A tryptophan on a β-strand is the most distinctive residue of this site on CutA, a divalent-cation tolerance protein from Actinomycetes. The site also includes two tyrosines, a helical patch and many acidic side chains.

Target sequence: MPGQRRAASTEPQYLQVQTTTDSRAEAMDLAHAAVAARLAACAQVAGPIASTYWWEDGIERAEEWLIMLKLPADRYNDLAEFLTERHSYDEPEIIATPIVAGAPSYLSWMEDETRPE

Starting nanobody: QVQLQESGGGLVQPGGSLTLSCAASGYTFSTYTMGWFRQAPGKENEGVAAITKNGFSTTYADSVKGRFTISRDNAKDTVYLRMNSLKPEDTAIYYCASIRHYHGPGAYEIYWGQGTQVTVSS

Modelled complex:
């Protein structure tokens, strides 16, 4: 029998997800709610940041607050849906970057804190 | 054709309470942030309170924190402003606004109501 070729895939086990909003209060509320729902082990709010982007026919600049969330990769879809439902923007930035390494006890803690209850 | 109609304004004594309502029609209310703004005589328009879709997050001007409460009822397409402990400086025309944020802080559309007068005096 000819061997089956497996598709090459690299699946991260842990993610940092980020989103932004123009309200510090909203950023704090999103961070708290995501952790309370066990969708992230940790959520960090930083800001203000300067955001620059095209809108209509011009480049806009405004202040935003950045939310950084730490979670196992298998919680991403639930977290993204959760954030989209609550975010004030129609098309919010919700993007993930892989955590390629971390202290073993920290990564284990991330798994423990994001188990559905 | 977004339509916003405020109601509930009037004359009230200092320390009194009033609740403003804003009925929305002509669009999908539940996908918009709603806000209350006010303009006192001789002053600039001022943001008072805002509430995101589904009521998840609220913000208030420092001058009204602890006294005013914004809420929304998406089943009735209505936003409310409950005003307690009213002061003469709260006298203004109050406007309801419907705000749609797209993908960035400056990428929004805003629709205004007609305004309702609130007067706080003895």
């Amino acid at each position: 029998m000819p061997g089956q070729r497996r598709a090459a895939s690299t699946e991260p086990q842990y993610l940092q997800v980020q989103t932004t909003t123009d309200s510090r209060a909203e950023a704090m509320d999103l961070a708290h709610a995501a952790v309370a729902a066990r969708l992230a082990a940790c959520a960090q709010v930083a800001g203000p940041i300067a955001s620059t982007y095209w809108w209509e026919d011009g480049i806009e600049r405004a202040e935003e607050w950045l939310i950084m969330l730490k979670l196992p990769a298998d919680r991403y879809n639930d977290l993204a849906e959760f954030l989209t439902e609550r975010h004030s923007y129609d098309e919010p930035e919700i993007i993930a970057t892989p955590i390629v390494a971390g202290a073993p006890s920290y990564l284990s803690w991330m798994e423990d804190e994001t188990r559905p209850e | 054709q977004v339509q916003l109609q405020e109601s509930g304004g009037g004359l009230v004594q200092p320390g009194g309470s009033l609740t403003l309502s804003c009925a929305a029609s002509g669009y999908t209310f539940s996908t918009y942030t709603m806000g209350w703004f006010r303009q006192a005589p001789g002053k600039e328009n001022e943001g008072v309170a805002a509430i995101t879709k589904n009521g998840f997050s609220t913000t208030y001007a420092d001058s009204v924190k602890g006294r005013f409460t914004i809420s929304r009822d998406n089943a009735k397409d209505t936003v409310y402003l409950r005003m307690n402990s009213l002061k003469p400086e709260d006298t203004a025309i109050y406007y309801c606004a419907s705000i749609r944020h797209y993908h960035g802080p400056g990428a929004y559309e805003i629709y205004w109501g007609q305004g309702t007068q609130v007067t706080v005096s003895s």

Nothing here has been measured: all structures and effects on binding are a model's predictions. Numbering runs sequentially along each chain, without an antibody scheme. Every mutation is in the binder and is made on the parent sequence, the best design so far.

## Design 1

How is the thermodynamic favourability of binding affected by Phe56→Tyr/Pro105→Ala?

Prediction: It goes down. In the parent sequence, Phe56 of CDR2 rests against target Asp29, Leu30, Ala33 and Arg86, while Pro105 of CDR3 nestles among target Asp22, Tyr53, Ala62 and Glu64. The variant cannot be placed reliably, so neither mutation can be singled out. Both are dropped.

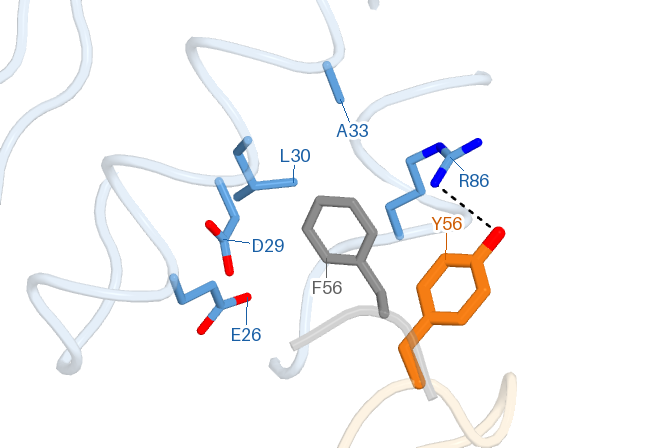
Phe56→Tyr, with the old side chain gray, the new one orange, and target Glu26, Asp29, Leu30, Ala33 and Arg86 blue. Throughout, dashed lines are the polar contacts of just the one model drawn; the text follows the consensus of the predictions, so the two can differ.

## Design 2

Does Phe56→Asn/Thr58→Asp/Gly106→Ala improve, impair or maintain binding?

Prediction: Likely maintains. The binder shifts, and neither Asn56 nor Asp58 in CDR2 holds a lasting contact. In CDR3, Ala106 keeps the backbone hydrogen bond to target Tyr53 and meets target Glu60. New salt bridges, from binder Lys53 and Arg100 to target Asp90 and Glu91 respectively, may offset the losses. The parent sequence stays.

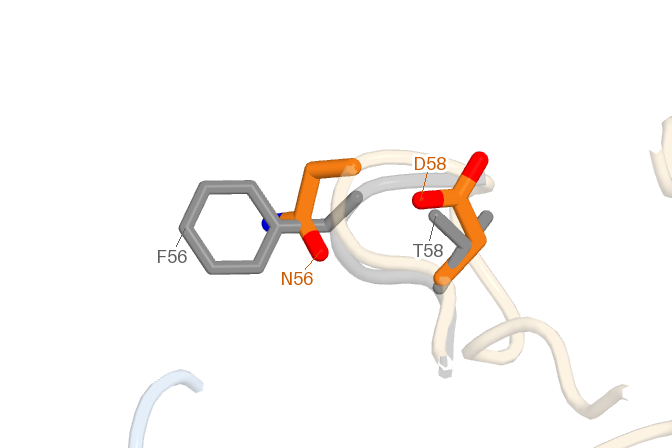
Phe56→Asn/Thr58→Asp, with the old binder overlaid on the new pose.

## Design 3

Could Phe56→Met/Gly106→Tyr/Ala107→Val cost the binder some of its grip?

Prediction: Yes, the grip loosens greatly. The mutations replace the ring against the target's helices and enlarge the small CDR3 residues contacting target Tyr53 and Trp55. No dependable structure shows which matters, and none is kept.

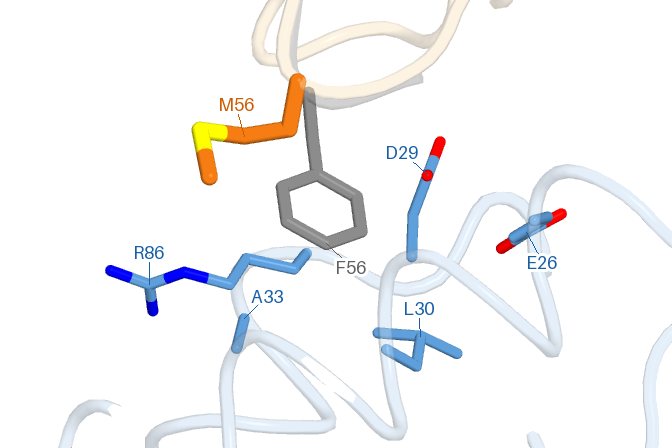
Phe56→Met, overlaid on the earlier pose beside target Asp29, Leu30, Ala33 and Arg86.

## Design 4

How does Pro105→Arg/Gly106→Ile affect the favourability of binding?

Prediction: It goes down. Proline restricts a backbone and glycine permits unusual turns, so replacing both may reshape CDR3 beside target Tyr53, though the variant's placement is uncertain. The parent sequence stays.

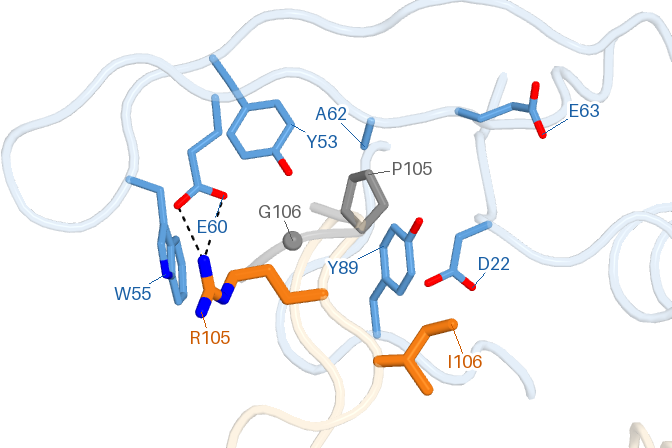
Pro105→Arg/Gly106→Ile near target Asp22, Tyr53, Trp55 and Glu60.

## Design 5

Does Gly106→Ser improve, impair or maintain binding?

Prediction: Likely impairs. Binder Gly106 bonds to target Tyr53 through its backbone, and the serine variant has no trustworthy pose. Size alone is a doubtful explanation, since alanine fits here in Design 2. The mutation is dropped.

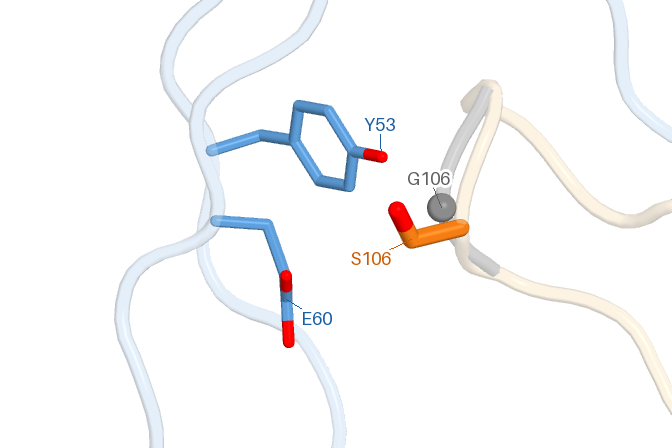
Gly106→Ser beside target Tyr53 and Glu60.

## Design 6

Could Lys53→Glu/Thr58→Ser/Gly106→His loosen the binder's grip?

Prediction: No, the grip stays about as before. Binder Lys53, which bonds to the backbone of target His87, becomes an acid close to the similarly charged target Asp90. The binder moves and its Phe56 loses much of its packing. Possibly in compensation, His106 hydrogen-bonds to target Glu60 and binder Arg100 pairs with target Glu91. Nothing is carried forward.

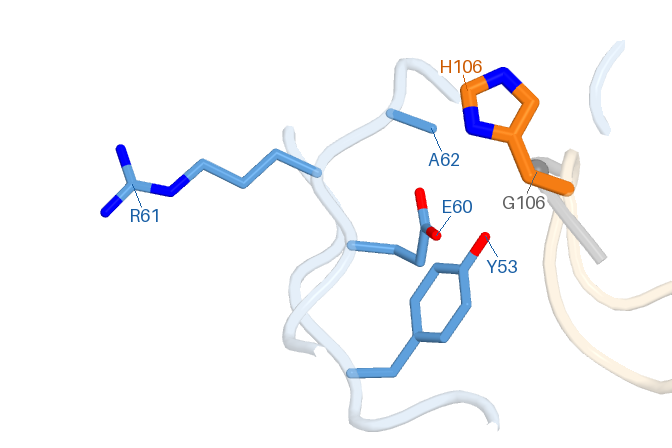
Gly106→His beside target Tyr53, Glu60, Arg61 and Ala62.

## Design 7

What does Asn54→Arg do to the favourability of binding?

Prediction: It goes down. Asn54 in CDR2 only grazes target Glu85. Arginine could in principle pair with that acid, but no reliable complex emerges, and the contacts leave the loss unexplained. Asparagine stays.

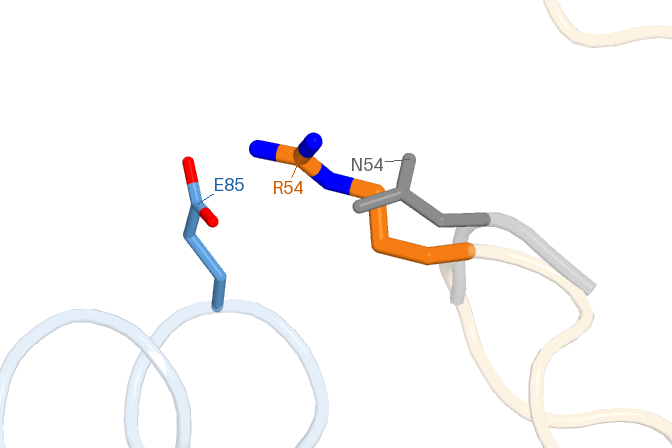
Asn54→Arg, overlaid on the earlier pose beside target Glu85.

## Design 8

Does Thr52→Leu/Ala107→Val improve, impair or maintain binding?

Prediction: Likely impairs. Thr52 in CDR2 lies against target Ser88, and Ala107 against target Trp55. Larger side chains may crowd these contacts, although the variant's position is unresolved. Both mutations are discarded.

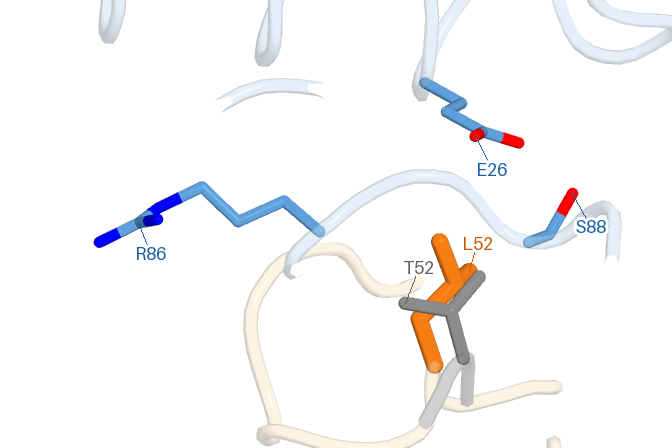
Thr52→Leu near target Glu26, Arg86 and Ser88.

## Design 9

Could Lys53→Leu/Arg100→Lys cost the binder some grip?

Prediction: Yes, the grip loosens. Leucine's side chain cannot hydrogen-bond to the backbone of target His87, and lysine may not reproduce arginine's salt bridge from CDR3 to target Asp90. Without a credible pose, either could be responsible. Neither is kept.

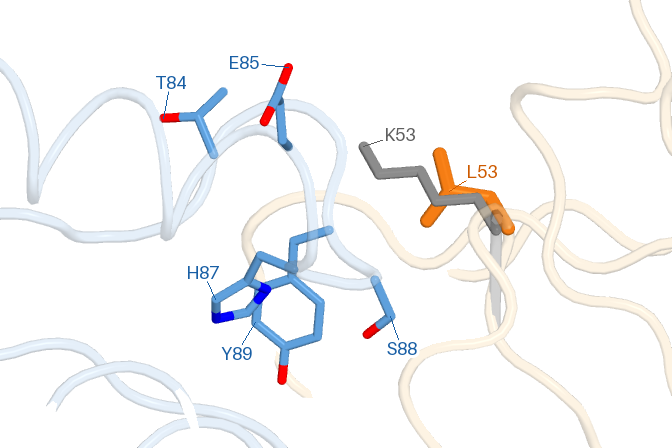
Lys53→Leu, overlaid on the earlier pose near target Glu85, His87 and Ser88.

## Design 10

How is the favourability of binding affected by Tyr102→Arg?

Prediction: It goes up greatly. This CDR3 position gives up its packing against target Trp55 but keeps its backbone-to-backbone hydrogen bonds with target Asp90 and Glu91. Positive charge plausibly suits those acids, though Arg102 shows no salt bridge here. Binder Tyr108 takes over from Ala107 against target Trp55, while binder Ser57 and Thr59 gain hydrogen bonds to the target's Glu26 backbone and Ser23, respectively. This becomes the parent sequence.

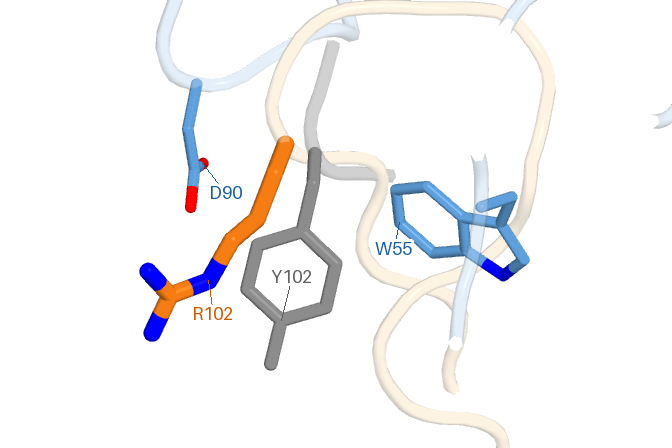
Tyr102→Arg beside target Trp55 and Asp90.

## Design 11

Does Phe56→Tyr/Arg102→Tyr/His103→Phe improve, impair or maintain binding?

Prediction: Likely impairs, severely. The design undoes the helpful arginine, alters the ring facing the helices and removes the histidine that hydrogen-bonds to target Glu91. The reversal probably contributes, but no convincing complex is available to inspect. The parent sequence stays.

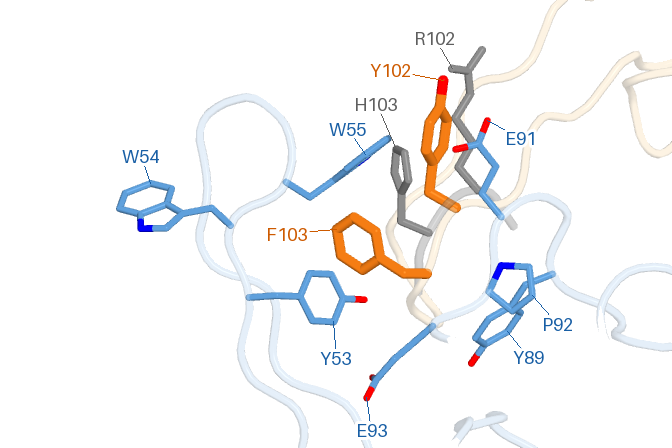
Arg102→Tyr/His103→Phe near target Trp55, Tyr89 and Glu91.

## Design 12

Could Phe56→Tyr alone weaken the binder's grip?

Prediction: Yes, the grip loosens sharply. The only addition is a hydroxyl, which may be hard to accommodate beside nonpolar target Leu30 and Ala33, though the pose is too uncertain to confirm this. Phenylalanine stays.

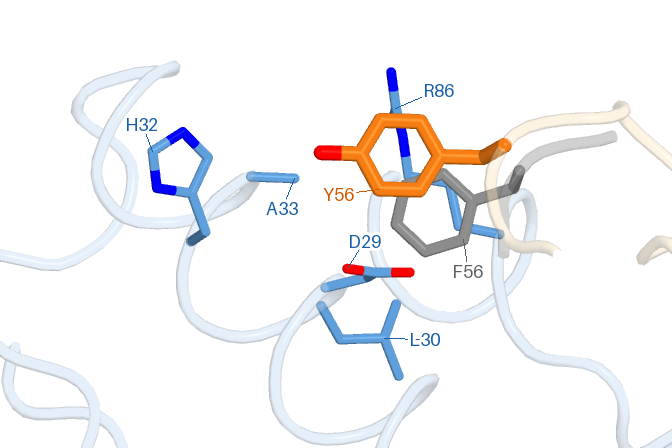
Phe56→Tyr beside target Asp29, Leu30, His32, Ala33 and Arg86.

## Design 13

How does Tyr32→Lys affect the favourability of binding?

Prediction: It falls steeply. Tyr32 in CDR1 has no persistent contact with the target, and the variant has no settled pose, so contacts offer no explanation. The ring may support the binder's own loops, and it is retained.

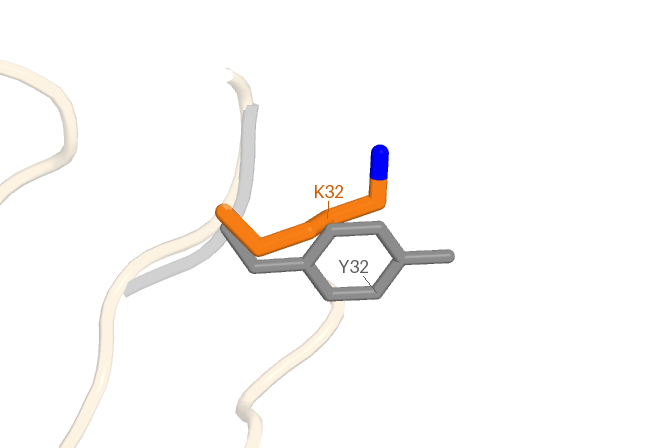
Tyr32→Lys, overlaid on the earlier pose, with no target residue close enough to draw.

## Design 14

Does Thr33→Ile/His101→Lys/His103→Phe improve, impair or maintain binding?

Prediction: Likely improves. Ile33 in CDR1 settles against target Ser88, which threonine only brushes. Lys101 in CDR3 keeps the packing with target Tyr89 and the backbone bond to target Asp90, adding a salt bridge to target Asp22. Phe103 loses histidine's hydrogen bond but still leans on target Glu91, which now forms a salt bridge with binder Arg102. Charge pairing and closer packing may both help, and all three mutations join the parent sequence.

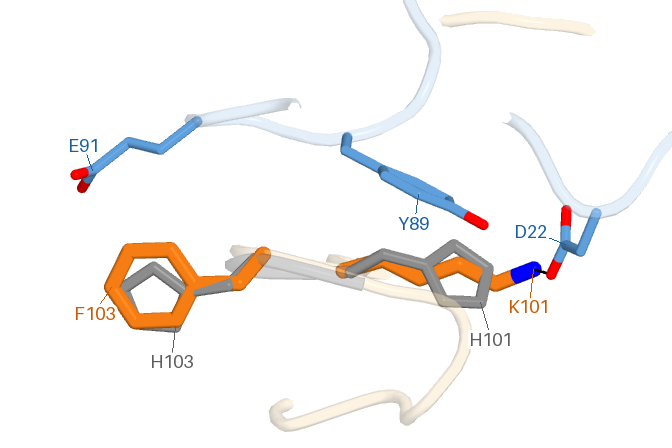
His101→Lys/His103→Phe beside target Asp22, Tyr89 and Glu91.

## Design 15

Could Phe56→Tyr cost this parent sequence some grip?

Prediction: Yes, the grip loosens. Tyrosine touches and hydrogen-bonds to target Arg86 but leaves target Asp29, Leu30 and Ala33. The polar bond apparently does not repay the lost packing, and the mutation is dropped.

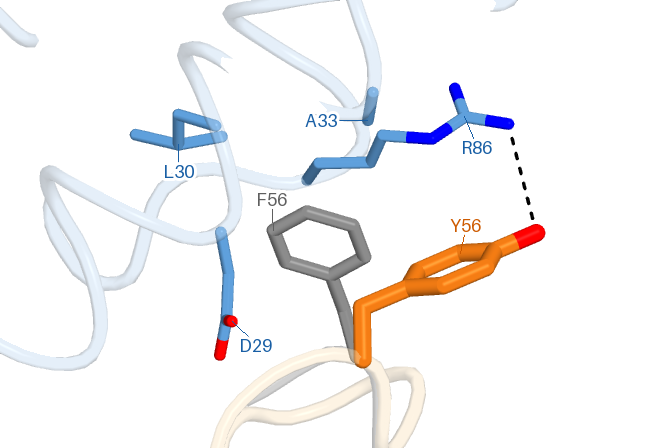
Phe56→Tyr with target Asp29, Leu30, Ala33 and Arg86.

## Design 16

What does Ser57→Ala/Pro105→Ile do to the favourability of binding?

Prediction: It goes down greatly. Ala57 in CDR2 lacks the hydroxyl that bonds to target Asp29. Ile105 touches target Tyr53 and Trp55 but loses proline's contacts with target Asp22, Ala62, Glu64 and Tyr89. Binder Arg102 also loses its backbone bonds to the target, suggesting a disturbance along CDR3. Neither mutation is kept.

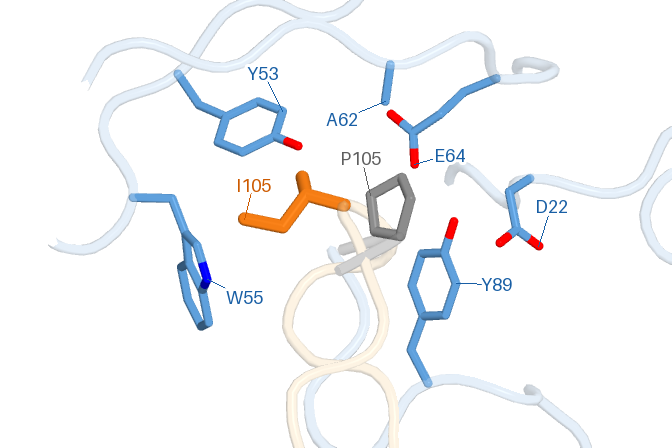
Pro105→Ile among target Asp22, Tyr53, Trp55, Ala62, Glu64 and Tyr89.

## Design 17

Does Thr52→Asp/Phe56→Val/Phe103→Lys improve, impair or maintain binding?

Prediction: Likely impairs, severely. The design brings an acid to an acidic site, shrinks the side chain facing the helices and replaces the ring against target Glu91. It cannot be positioned with confidence, so the cause remains open. The parent sequence stays.

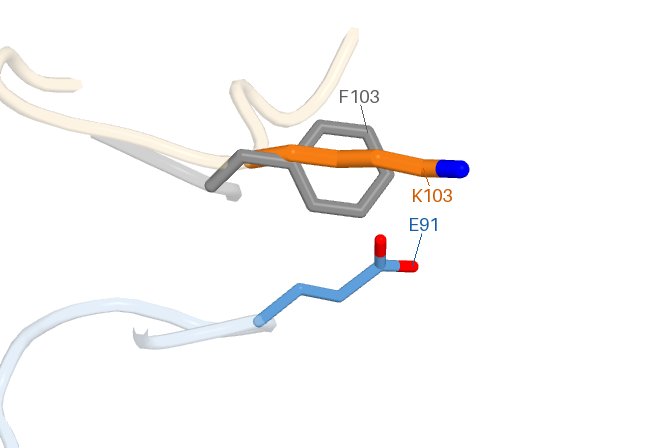
Phe103→Lys beside target Glu91.

## Design 18

Could Pro105→Leu/Tyr108→Trp weaken the binder's grip?

Prediction: Yes, the grip loosens greatly. Tyr108 in CDR3 rests on target Trp55 and hydrogen-bonds to target Asp90. Tryptophan is bulkier and has no hydroxyl, while leucine lacks proline's rigidity. Either may matter, but the bound structure is uncertain. Both are dropped.

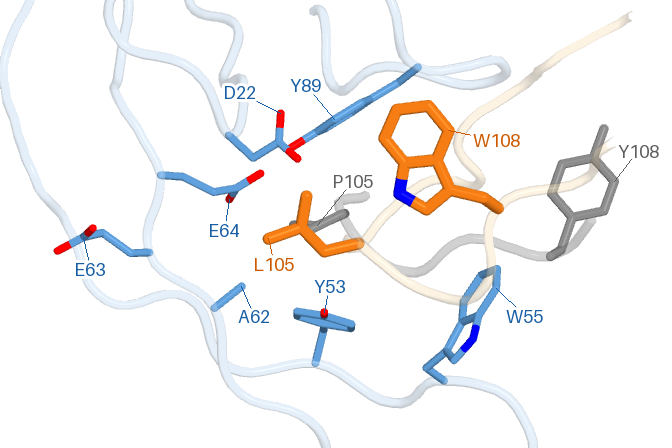
Pro105→Leu/Tyr108→Trp near target Asp22, Tyr53, Trp55 and Tyr89.

## Design 19

How is the favourability of binding affected by Gly104→Tyr/Gly106→Ser?

Prediction: It goes up. In the parent sequence, both CDR3 glycines merely skim the target. Tyr104 now lies against target Tyr53 and hydrogen-bonds to target Glu93. Ser106 hydrogen-bonds to target Tyr53 and Glu60 and fits against target Tyr53 and Trp55. Serine alone is unfavourable in Design 5, so its effect may depend on Tyr104 or the intervening mutations. Both are kept.

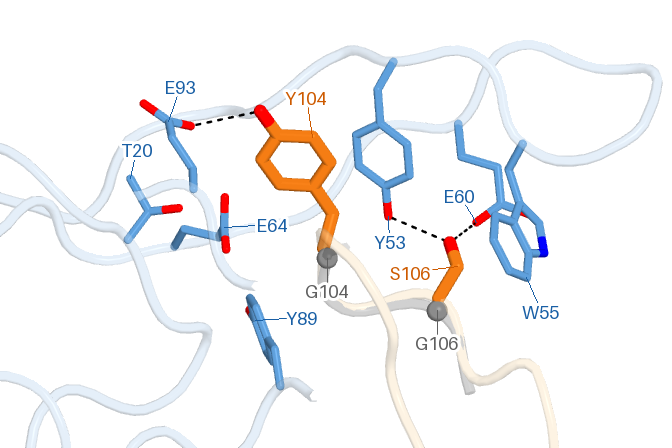
Gly104→Tyr/Gly106→Ser near target Tyr53, Trp55, Glu60, Tyr89 and Glu93.

## Which design is best overall?

Design 19 is predicted to bind far better than the starting nanobody. It carries Thr33→Ile/His101→Lys/Tyr102→Arg/His103→Phe/Gly104→Tyr/Gly106→Ser.

Final sequence: QVQLQESGGGLVQPGGSLTLSCAASGYTFSTYIMGWFRQAPGKENEGVAAITKNGFSTTYADSVKGRFTISRDNAKDTVYLRMNSLKPEDTAIYYCASIRKRFYPSAYEIYWGQGTQVTVSS

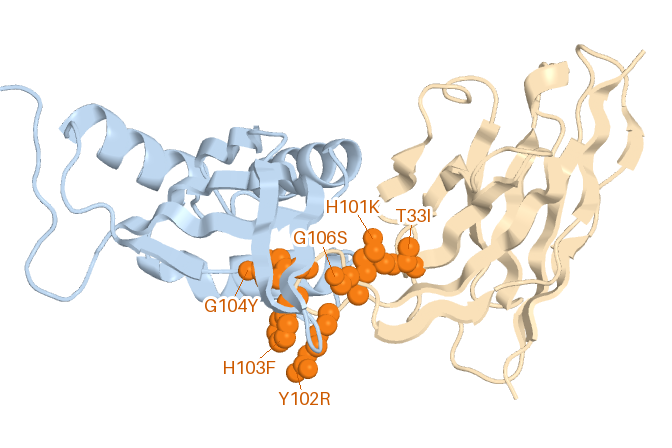
The final complex, with the target pale blue, the binder pale orange and side chains that differ from the start as orange spheres.

## What does this target want from a binder?

The predictions favour a positively charged CDR3 whose backbone pairs with the target's acidic loop. Binder Arg100, Lys101 and Arg102 meet target Asp90, Asp22 and Glu91, respectively, and Arg102 is the only gain traced to a single mutation. Further along, the favoured binder combines rings and hydroxyls: Phe103 against target Glu91, and Tyr104, Pro105, Ser106 and Tyr108 around target Tyr53 and Trp55. Elsewhere it sets nonpolar Phe56 against the helices, the Ser57 hydroxyl at target Asp29, and Ile33 and Thr52 beside target Ser88.

In the binder, the predictions argue against tyrosine at 56, arginine at 54 and lysine at 32. Every design replacing Pro105 also fares worse, though always alongside another mutation. Position 106 appears to depend on context, so its side chain is best judged together with the rest of the loop.